A nanobody against a SiaC family protein

The target was a SiaC family regulatory phosphoprotein domain-containing protein from Pseudomonadota, or possibly one domain of it: MDNLYIAATTTSPEIDFQFDQNVLTFRGESYPENAAAFYAPVIEQLRAYLASCRDVVITVEVTLTYFNSSSTKMLFSVFDALDQAASAGNQVLVRWFRDAEDETILEFGEELQADFTAIQFTDCPVAT

The starting binder was a nanobody, numbered here sequentially along its chain: QVQLQESGGGLVQAGGSLRLSCAASAAINGNYYVGWYRQAPGKERAAAAAATPTGATRAADSVKGRFTISRDNAKNTVYLQMNSLKPEDTAVYYCAASNVLKINYQYWGQGTQVTVSS

Predicted complex (target, then binder):
Amino acid sequence: MDNLYIAATTTSPEIDFQFDQNVLTFRGESYPENAAAFYAPVIEQLRAYLASCRDVVITVEVTLTYFNSSSTKMLFSVFDALDQAASAGNQVLVRWFRDAEDETILEFGEELQADFTAIQFTDCPVAT
Amino acid sequence: QVQLQESGGGLVQAGGSLRLSCAASAAINGNYYVGWYRQAPGKERAAAAAATPTGATRAADSVKGRFTISRDNAKNTVYLQMNSLKPEDTAVYYCAASNVLKINYQYWGQGTQVTVSS
Repeated sequence: MDNLYIAATTTSPEIDFQFDQNVLTFRGESYPENAAAFYAPVIEQLRAYLASCRDVVITVEVTLTYFNSSSTKMLFSVFDALDQAASAGNQVLVRWFRDAEDETILEFGEELQADFTAIQFTDCPVAT
Repeated sequence: QVQLQESGGGLVQAGGSLRLSCAASAAINGNYYVGWYRQAPGKERAAAAAATPTGATRAADSVKGRFTISRDNAKNTVYLQMNSLKPEDTAVYYCAASNVLKINYQYWGQGTQVTVSS
């Protein structure tokens, strides 16, 4: 399947899914007016990719410097799909990049890690 | 605060290969997005290749399959392997880096000239 790229805007993140390298990247801020409309095609393509994965190592890099509550709902759906793929025998490595001083993003990452135990979740604080 | 210095440029015949190096003055560890840009005479600086903190790579369509970015975090060095060089690859090549929290690159090298003769 073709790779997926969506350029960042002031309200929505860059999406860079290099399916041919098994690397999935989210970068930027997420508060689109309609989170479901932005994320629906992203999640659809993600699920199609994950359904094709057999015993692969998948790396997910998340650098979301801000996200609103409607985006958090969509992120739970993203991580649920990743967790199901991990339970199906893939190795899913999530790297959670954040400002080292941002405890709110740290705490949300801890919630994701607690809910999605099949993925290998690594908190990656970045000094600025 | 991070200084980047490119090396390895020069004159090479079409079809040849060249490896550029970019030394960083401080750690460009696994929290850094790195890239190579190039600027041909009279043109805007354009991306050639980039690598994520975990090593995934992205290349411009014009160099895909020919140029490979890599890095050695222990040596604070970024590389660009350029194969099957063409005269249109003639440009000044710039190394760039930033931590992943910044969309735009924070640090740029001074550039190294690559000239590909036919």

The site lay mostly on the target's strands, where acidic D16 and E61 sat among threonines, R27 and the hydrophobic V23, F97 and V126. From the binder's CDR2, T52 and T54 hydrogen-bonded to target E61, the backbone of T57 bonded to target Q21, and R58 formed a salt bridge with target D16. CDR3 reached across target R27, T63, F97 and V126, with N31 of CDR1 also meeting V126. All structures and outcomes here were computed, and none was measured. Swaps always refer to the binder, and each variant was built on and compared with the running best, initially the starting design.

The first variant combined Y to D at position 33, T to K at 52 and L to I at 101, and was a far poorer predicted binder. It could not be placed reliably on the target. Binder Y33 had only grazed target R27, but T52 had bonded to target E61, and L101 had rested against target R98, D99 and V126. Any of the swaps could have been responsible.

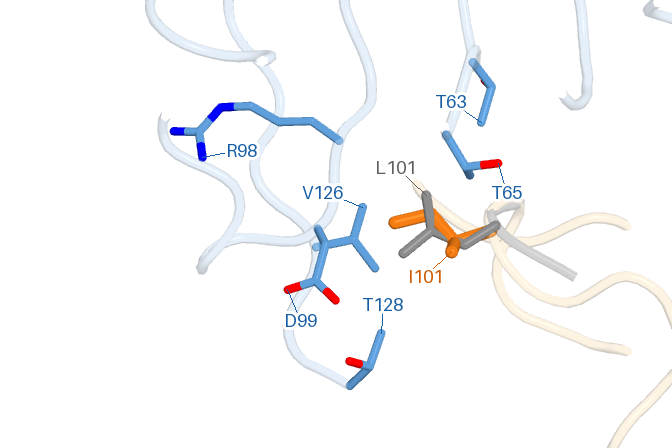
L to I at 101 near target R98, D99 and V126, with the old side chain gray, the new one orange and target residues blue. In every panel, a dashed line is a polar contact in that particular model; the text counts only contacts that most of the models share.

Swapping N to G at position 99 and I to Y at 103 made binding far less likely, by the model. Binder N99 had lain against target V126 and I103 against target R27, and the variant had no dependable placement. A looser CDR3 backbone or an oversized ring might explain it.

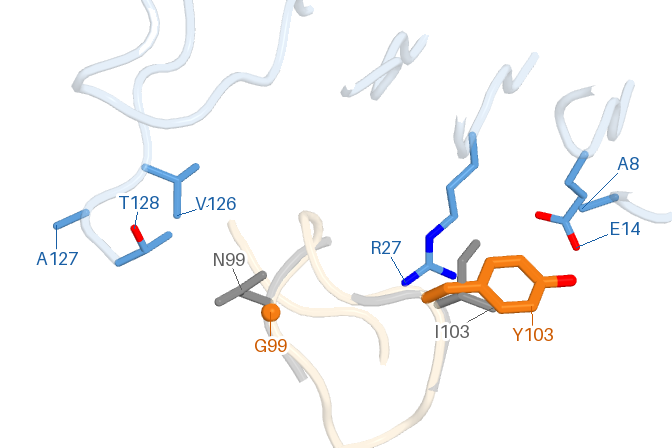
I to Y at 103 and N to G at 99, with target A8, R27 and V126.

T to N at position 57 left predicted binding essentially unchanged, and the running best stayed. The hydrogen bond to target Q21 survived, as one made by the backbone can when the side chain changes. Binder V100 lost its backbone bond to target R27 at no evident cost.

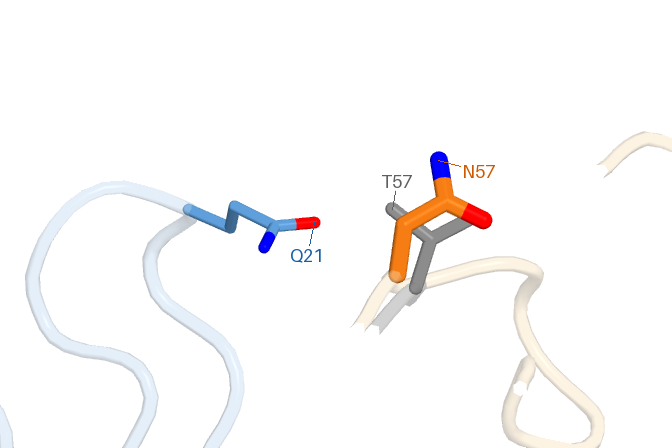
T to N at 57, beside target Q21.

With R to N at position 58, the nanobody was a poorer predicted binder. The arginine had lain against target Y5 and paired with D16, whereas the shorter, neutral asparagine made no lasting contact. Binder I103 also came away from target R27. Reach and positive charge probably both mattered here.

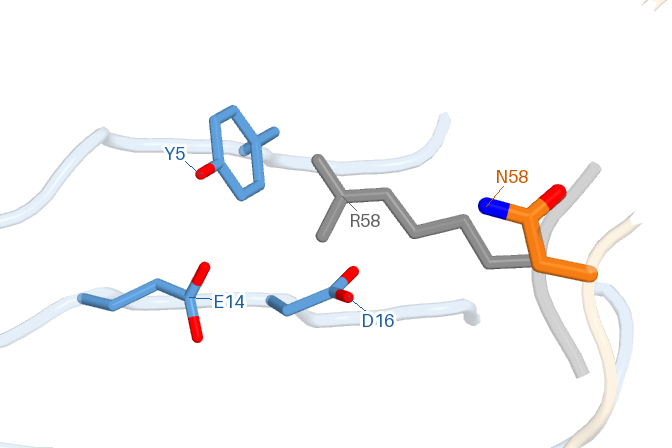
R to N at 58, with target Y5, E14 and D16.

R to F at position 58 was far less likely to bind, by the model, and yielded no trustworthy complex. A phenyl ring could in principle lie against target Y5, but it cannot replace a salt bridge to D16, which again suggested a need for the charge.

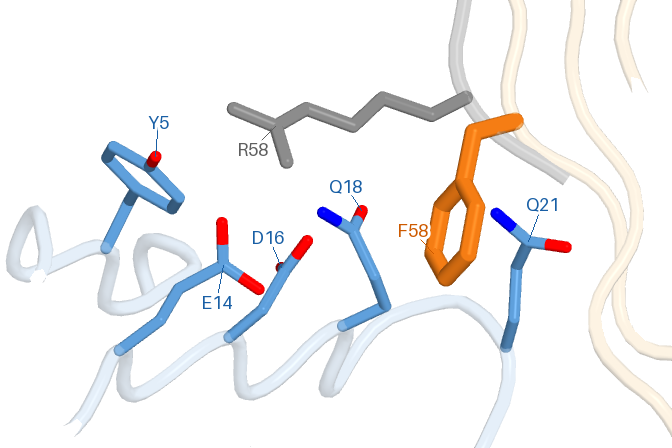
R to F at 58, with target Y5, E14, D16 and Q18.

T to S at position 54 gave a better predicted binder and became the running best. Serine kept the backbone and side-chain hydrogen bonds to target E61 while giving up threonine's close fit against T59 and E61. Binder T52 lost its bond to target E61, and V100 its backbone bond to target R27. Shedding a methyl group may have eased the fit, but the contacts did not explain the gain.

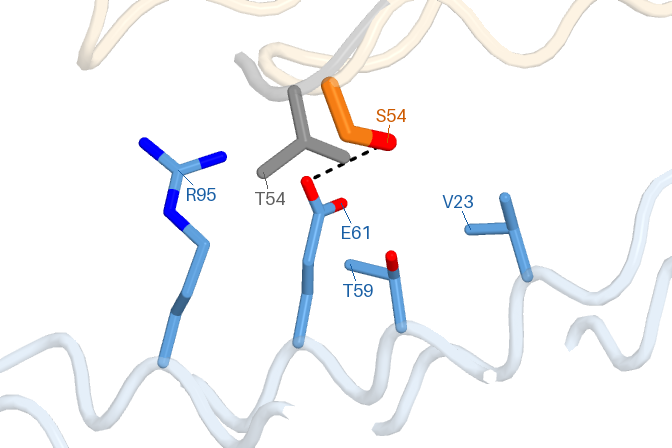
T to S at 54, with target T59, E61 and R95.

The next variant carried Y to F at position 33, T to D at 57 and L to Q at 101, and the model rated it far less likely to bind. Its position on the target was uncertain. The swaps removed a hydroxyl near target R27, put an acid by target Q21 and made the leucine against target V126 polar, so the cause could not be singled out.

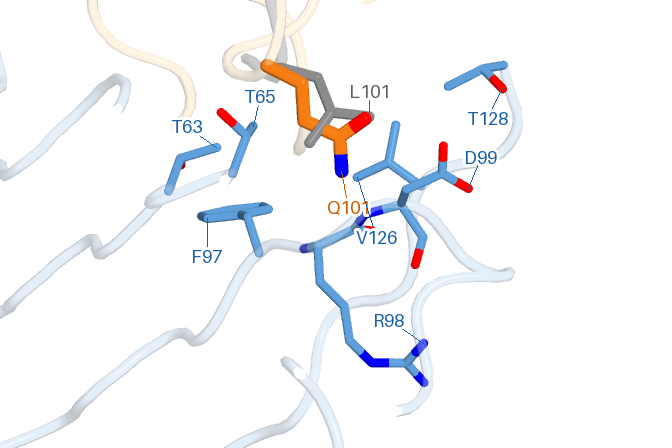
L to Q at 101, laid onto the earlier design's pose, with target R98, D99 and V126.

Pairing S to N at position 54 with V to S at 100 produced a far poorer predicted binder, with no settled binding geometry. Asparagine may have been too long to reproduce serine's bonding to target E61. Equally, serine offered little to replace the hydrophobic contact of binder V100 with target T63 and F97.

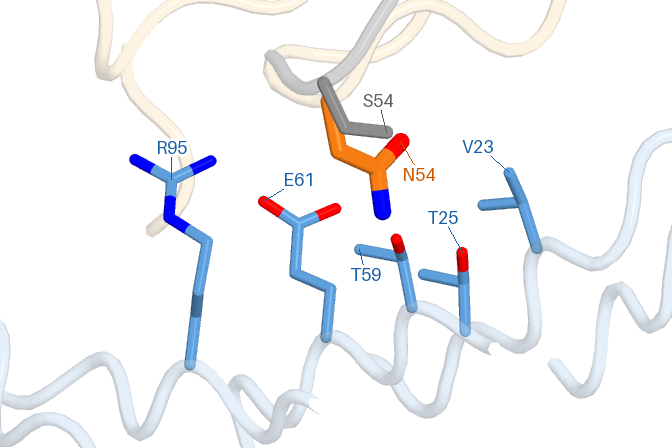
S to N at 54, with target T59, E61 and R95.

T to Y at position 52, A to G at 56 and T to H at 57 together made binding more likely, by the model, and all were carried forward. Binder T52 had by now only skimmed the surface, but tyrosine reached target D16, hydrogen-bonding to it and lying against it and T25. Histidine kept the backbone bond to target Q21 and added close contact with that residue, while glycine loosened alanine's contact with target V23. Binder S54 also settled against target E61, and L101 against target T65. The rings plausibly filled space that the threonines had left open, though this variant alone could not divide the credit.

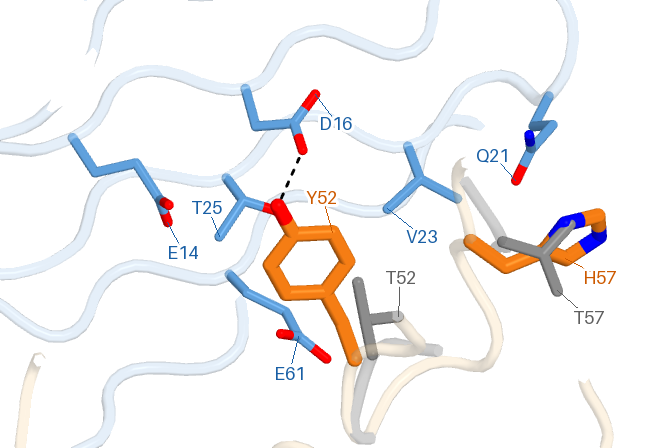
T to Y at 52 and T to H at 57, with target D16, Q21, V23 and T25.

A far poorer predicted binder came from P to N at position 53 with S to D at 54. No convincing complex emerged. The proline had sat against target E61 and F97 and probably stiffened the loop, while the aspartate would have brought a negative charge up to target E61.

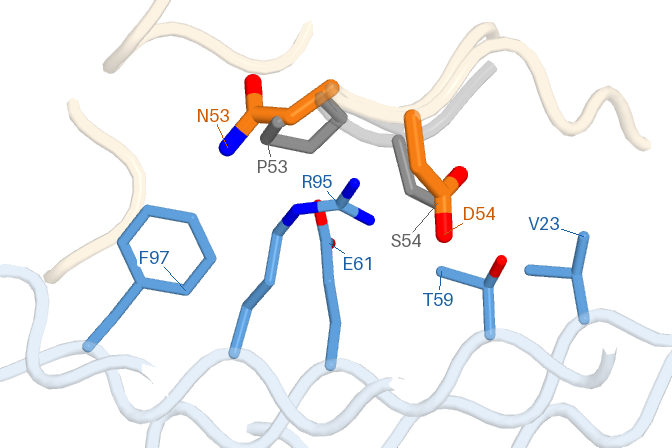
S to D at 54 and P to N at 53, with target E61, R95 and F97.

On its own, L to W at position 101 left the nanobody far less likely to bind, by the model. Leucine had fitted among target T65, R98, D99 and V126, and with tryptophan the binder could not be positioned with any certainty. The indole was probably too large for that recess.

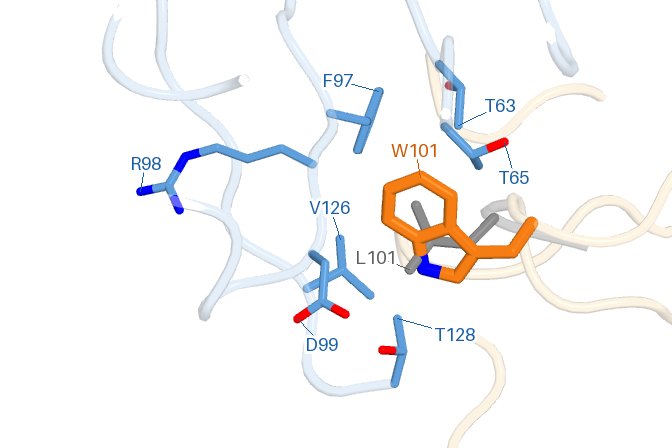
L to W at 101, with target T65, R98, D99 and V126.

Combining S to N at position 54, V to I at 100 and L to F at 101 gave a far poorer predicted binder, again without a reliable placement. The CDR3 swaps stayed hydrophobic but added bulk near target T63, F97 and V126. Crowding was plausible, as was disturbed bonding between binder position 54 and target E61.

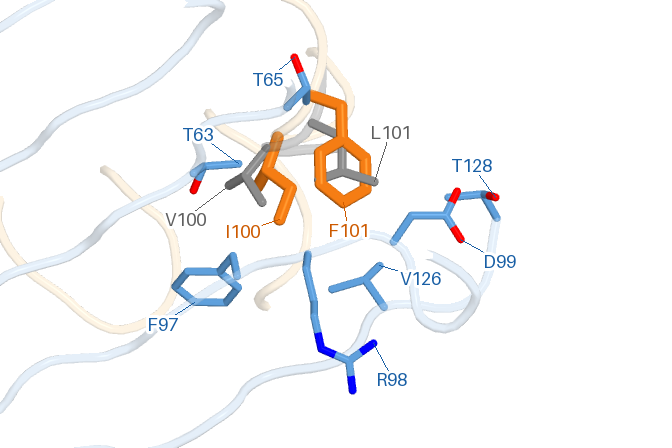
L to F at 101 and V to I at 100, with target T63, F97 and V126.

Y to T at position 52, S to T at 54 and H to T at 57 restored the original threonines and made binding less likely, by the model. Each hydrogen-bonded to the target, T52 and T54 to E61 and T57 to Q21, and binder N99 regained target V126. However, the ring contacts with target D16, T25 and Q21 were gone, as were those of binder P53 with target E61 and L101 with target T65. The new contacts apparently did not compensate.

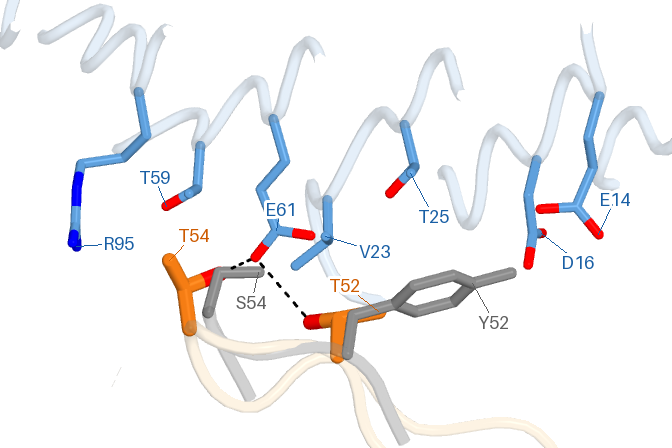
S to T at 54 and Y to T at 52, with target D16, T25, T59 and E61.

The variant with Y to D at position 52, R to Y at 58 and N to F at 99 was a far poorer predicted binder. Its docking was unresolved. Both binder residues that had engaged target D16 were replaced, one by a like charge that could repel it. Binder N99 had only brushed target V126, A127 and T128, and the phenylalanine's effect was unclear.

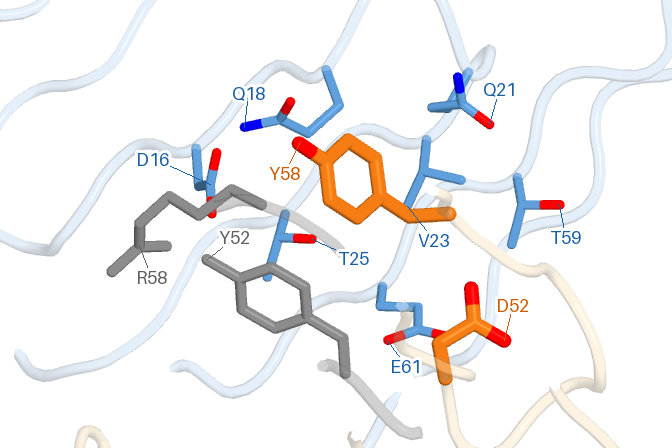
Y to D at 52 and R to Y at 58, with target D16, Q18 and T25.

G to A at position 30, Y to F at 33 and R to N at 58 made the nanobody far less likely to bind, by the model. Alanine grazed target F97 much as glycine had, and phenylalanine kept the contact with target R27. Asparagine this time hydrogen-bonded to target D16, but the salt bridge and the contact with Y5 were lost. That fitted the earlier results at 58, although the CDR1 swaps may have contributed.

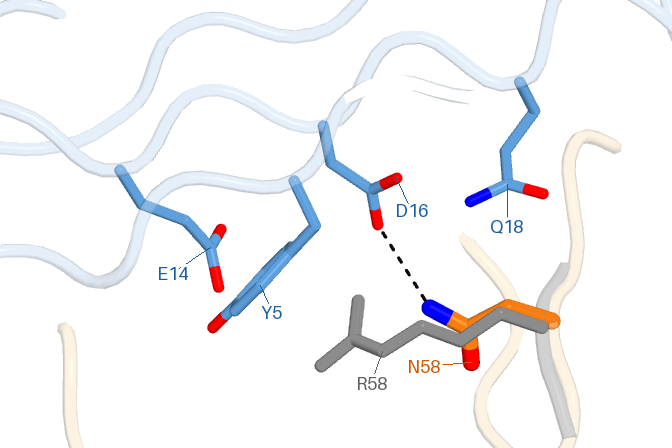
R to N at 58, with target Y5, E14, D16 and Q18.

S to G at position 98 with K to F at 102 yielded a better predicted binder, which took over as the running best. Neither residue at 98 held a contact with the target, and phenylalanine kept the backbone bond that lysine had made to target R27. The contacts therefore offered no explanation. Removing a positive charge near that arginine, or changing the shape of CDR3, might have helped.

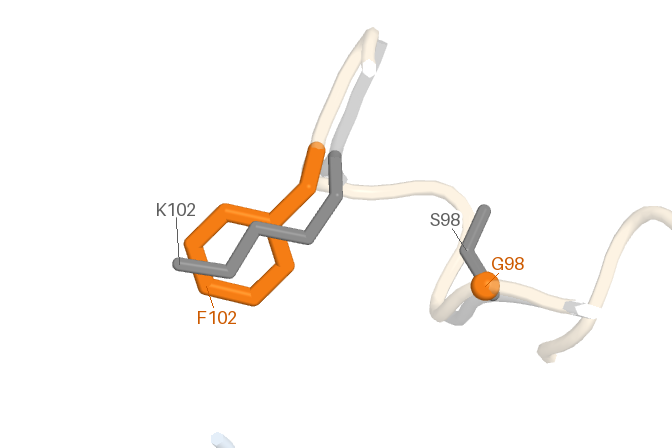
K to F at 102 and S to G at 98, with no target residue close enough to be drawn.

After H to E at position 57, binding was less likely, by the model. The backbone bond to target Q21 remained, but the ring's contact with it disappeared, and binder R58 lost a hydrogen bond it had been making to target Y5. A flexible acid seemed a poor substitute for the flat imidazole.

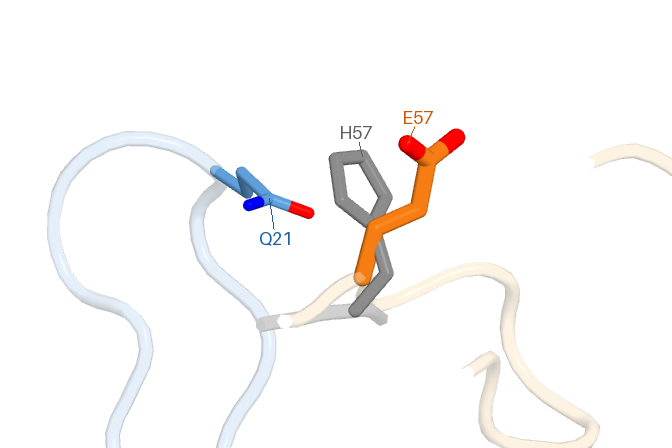
H to E at 57, beside target Q21.

H to T at position 57 gave a poorer predicted binder. Threonine kept the backbone bond to target Q21 and added a side-chain hydrogen bond, yet lacked histidine's close fit. Since threonine is neutral, the loss of ring contact was a better shared explanation than charge for this result and the previous one.

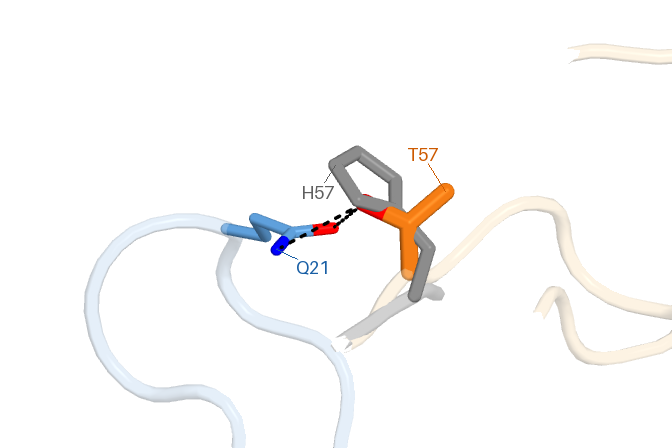
H to T at 57, beside target Q21.

The overall best carried Y52, S54, G56, H57, G98 and F102. It was a far better predicted binder than the start, with a confidently modelled interface: QVQLQESGGGLVQAGGSLRLSCAASAAINGNYYVGWYRQAPGKERAAAAAAYPSGGHRAADSVKGRFTISRDNAKNTVYLQMNSLKPEDTAVYYCAAGNVLFINYQYWGQGTQVTVSS

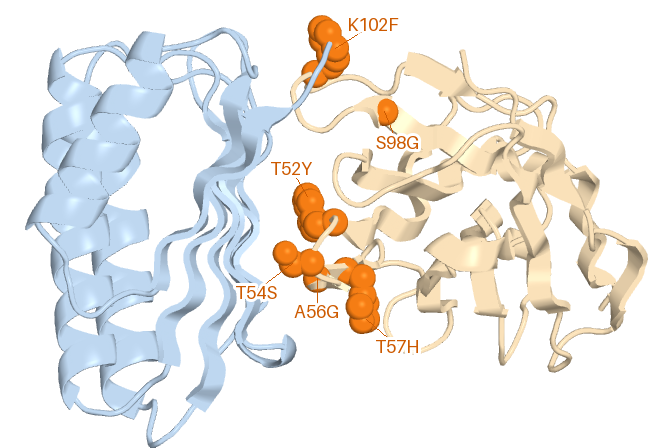
The whole final complex, with the target pale blue, the binder pale orange and the side chains that differ from the start as orange spheres.

Against this target, the predictions favored a CDR2 matched to the acidic strand residues. Single swaps supported a long, positive arginine at binder position 58, which in the final model paired with target E14 and D16 and bonded to Y5. They also supported a small serine at 54, bonding to target E61 and R95, and a histidine ring at 57 against target Q21. Tyrosine at 52 bonded to target E14 and D16, though it was never tested alone, and neither were G56, G98 or F102.

Elsewhere, the predictions favored keeping moderate hydrophobic side chains in CDR3: V100 against target T63 and F97, L101 among target T65, R98, D99 and V126, and I103 against target A8 and R27. Binder Y33 and the backbone at 102 also held target R27. The clearest things to avoid were replacing R58, putting tryptophan at 101 and trading away the ring at 57. Acids at 52 or 54, close to target D16 and E61, also looked unfavorable, although that evidence came only from combined swaps.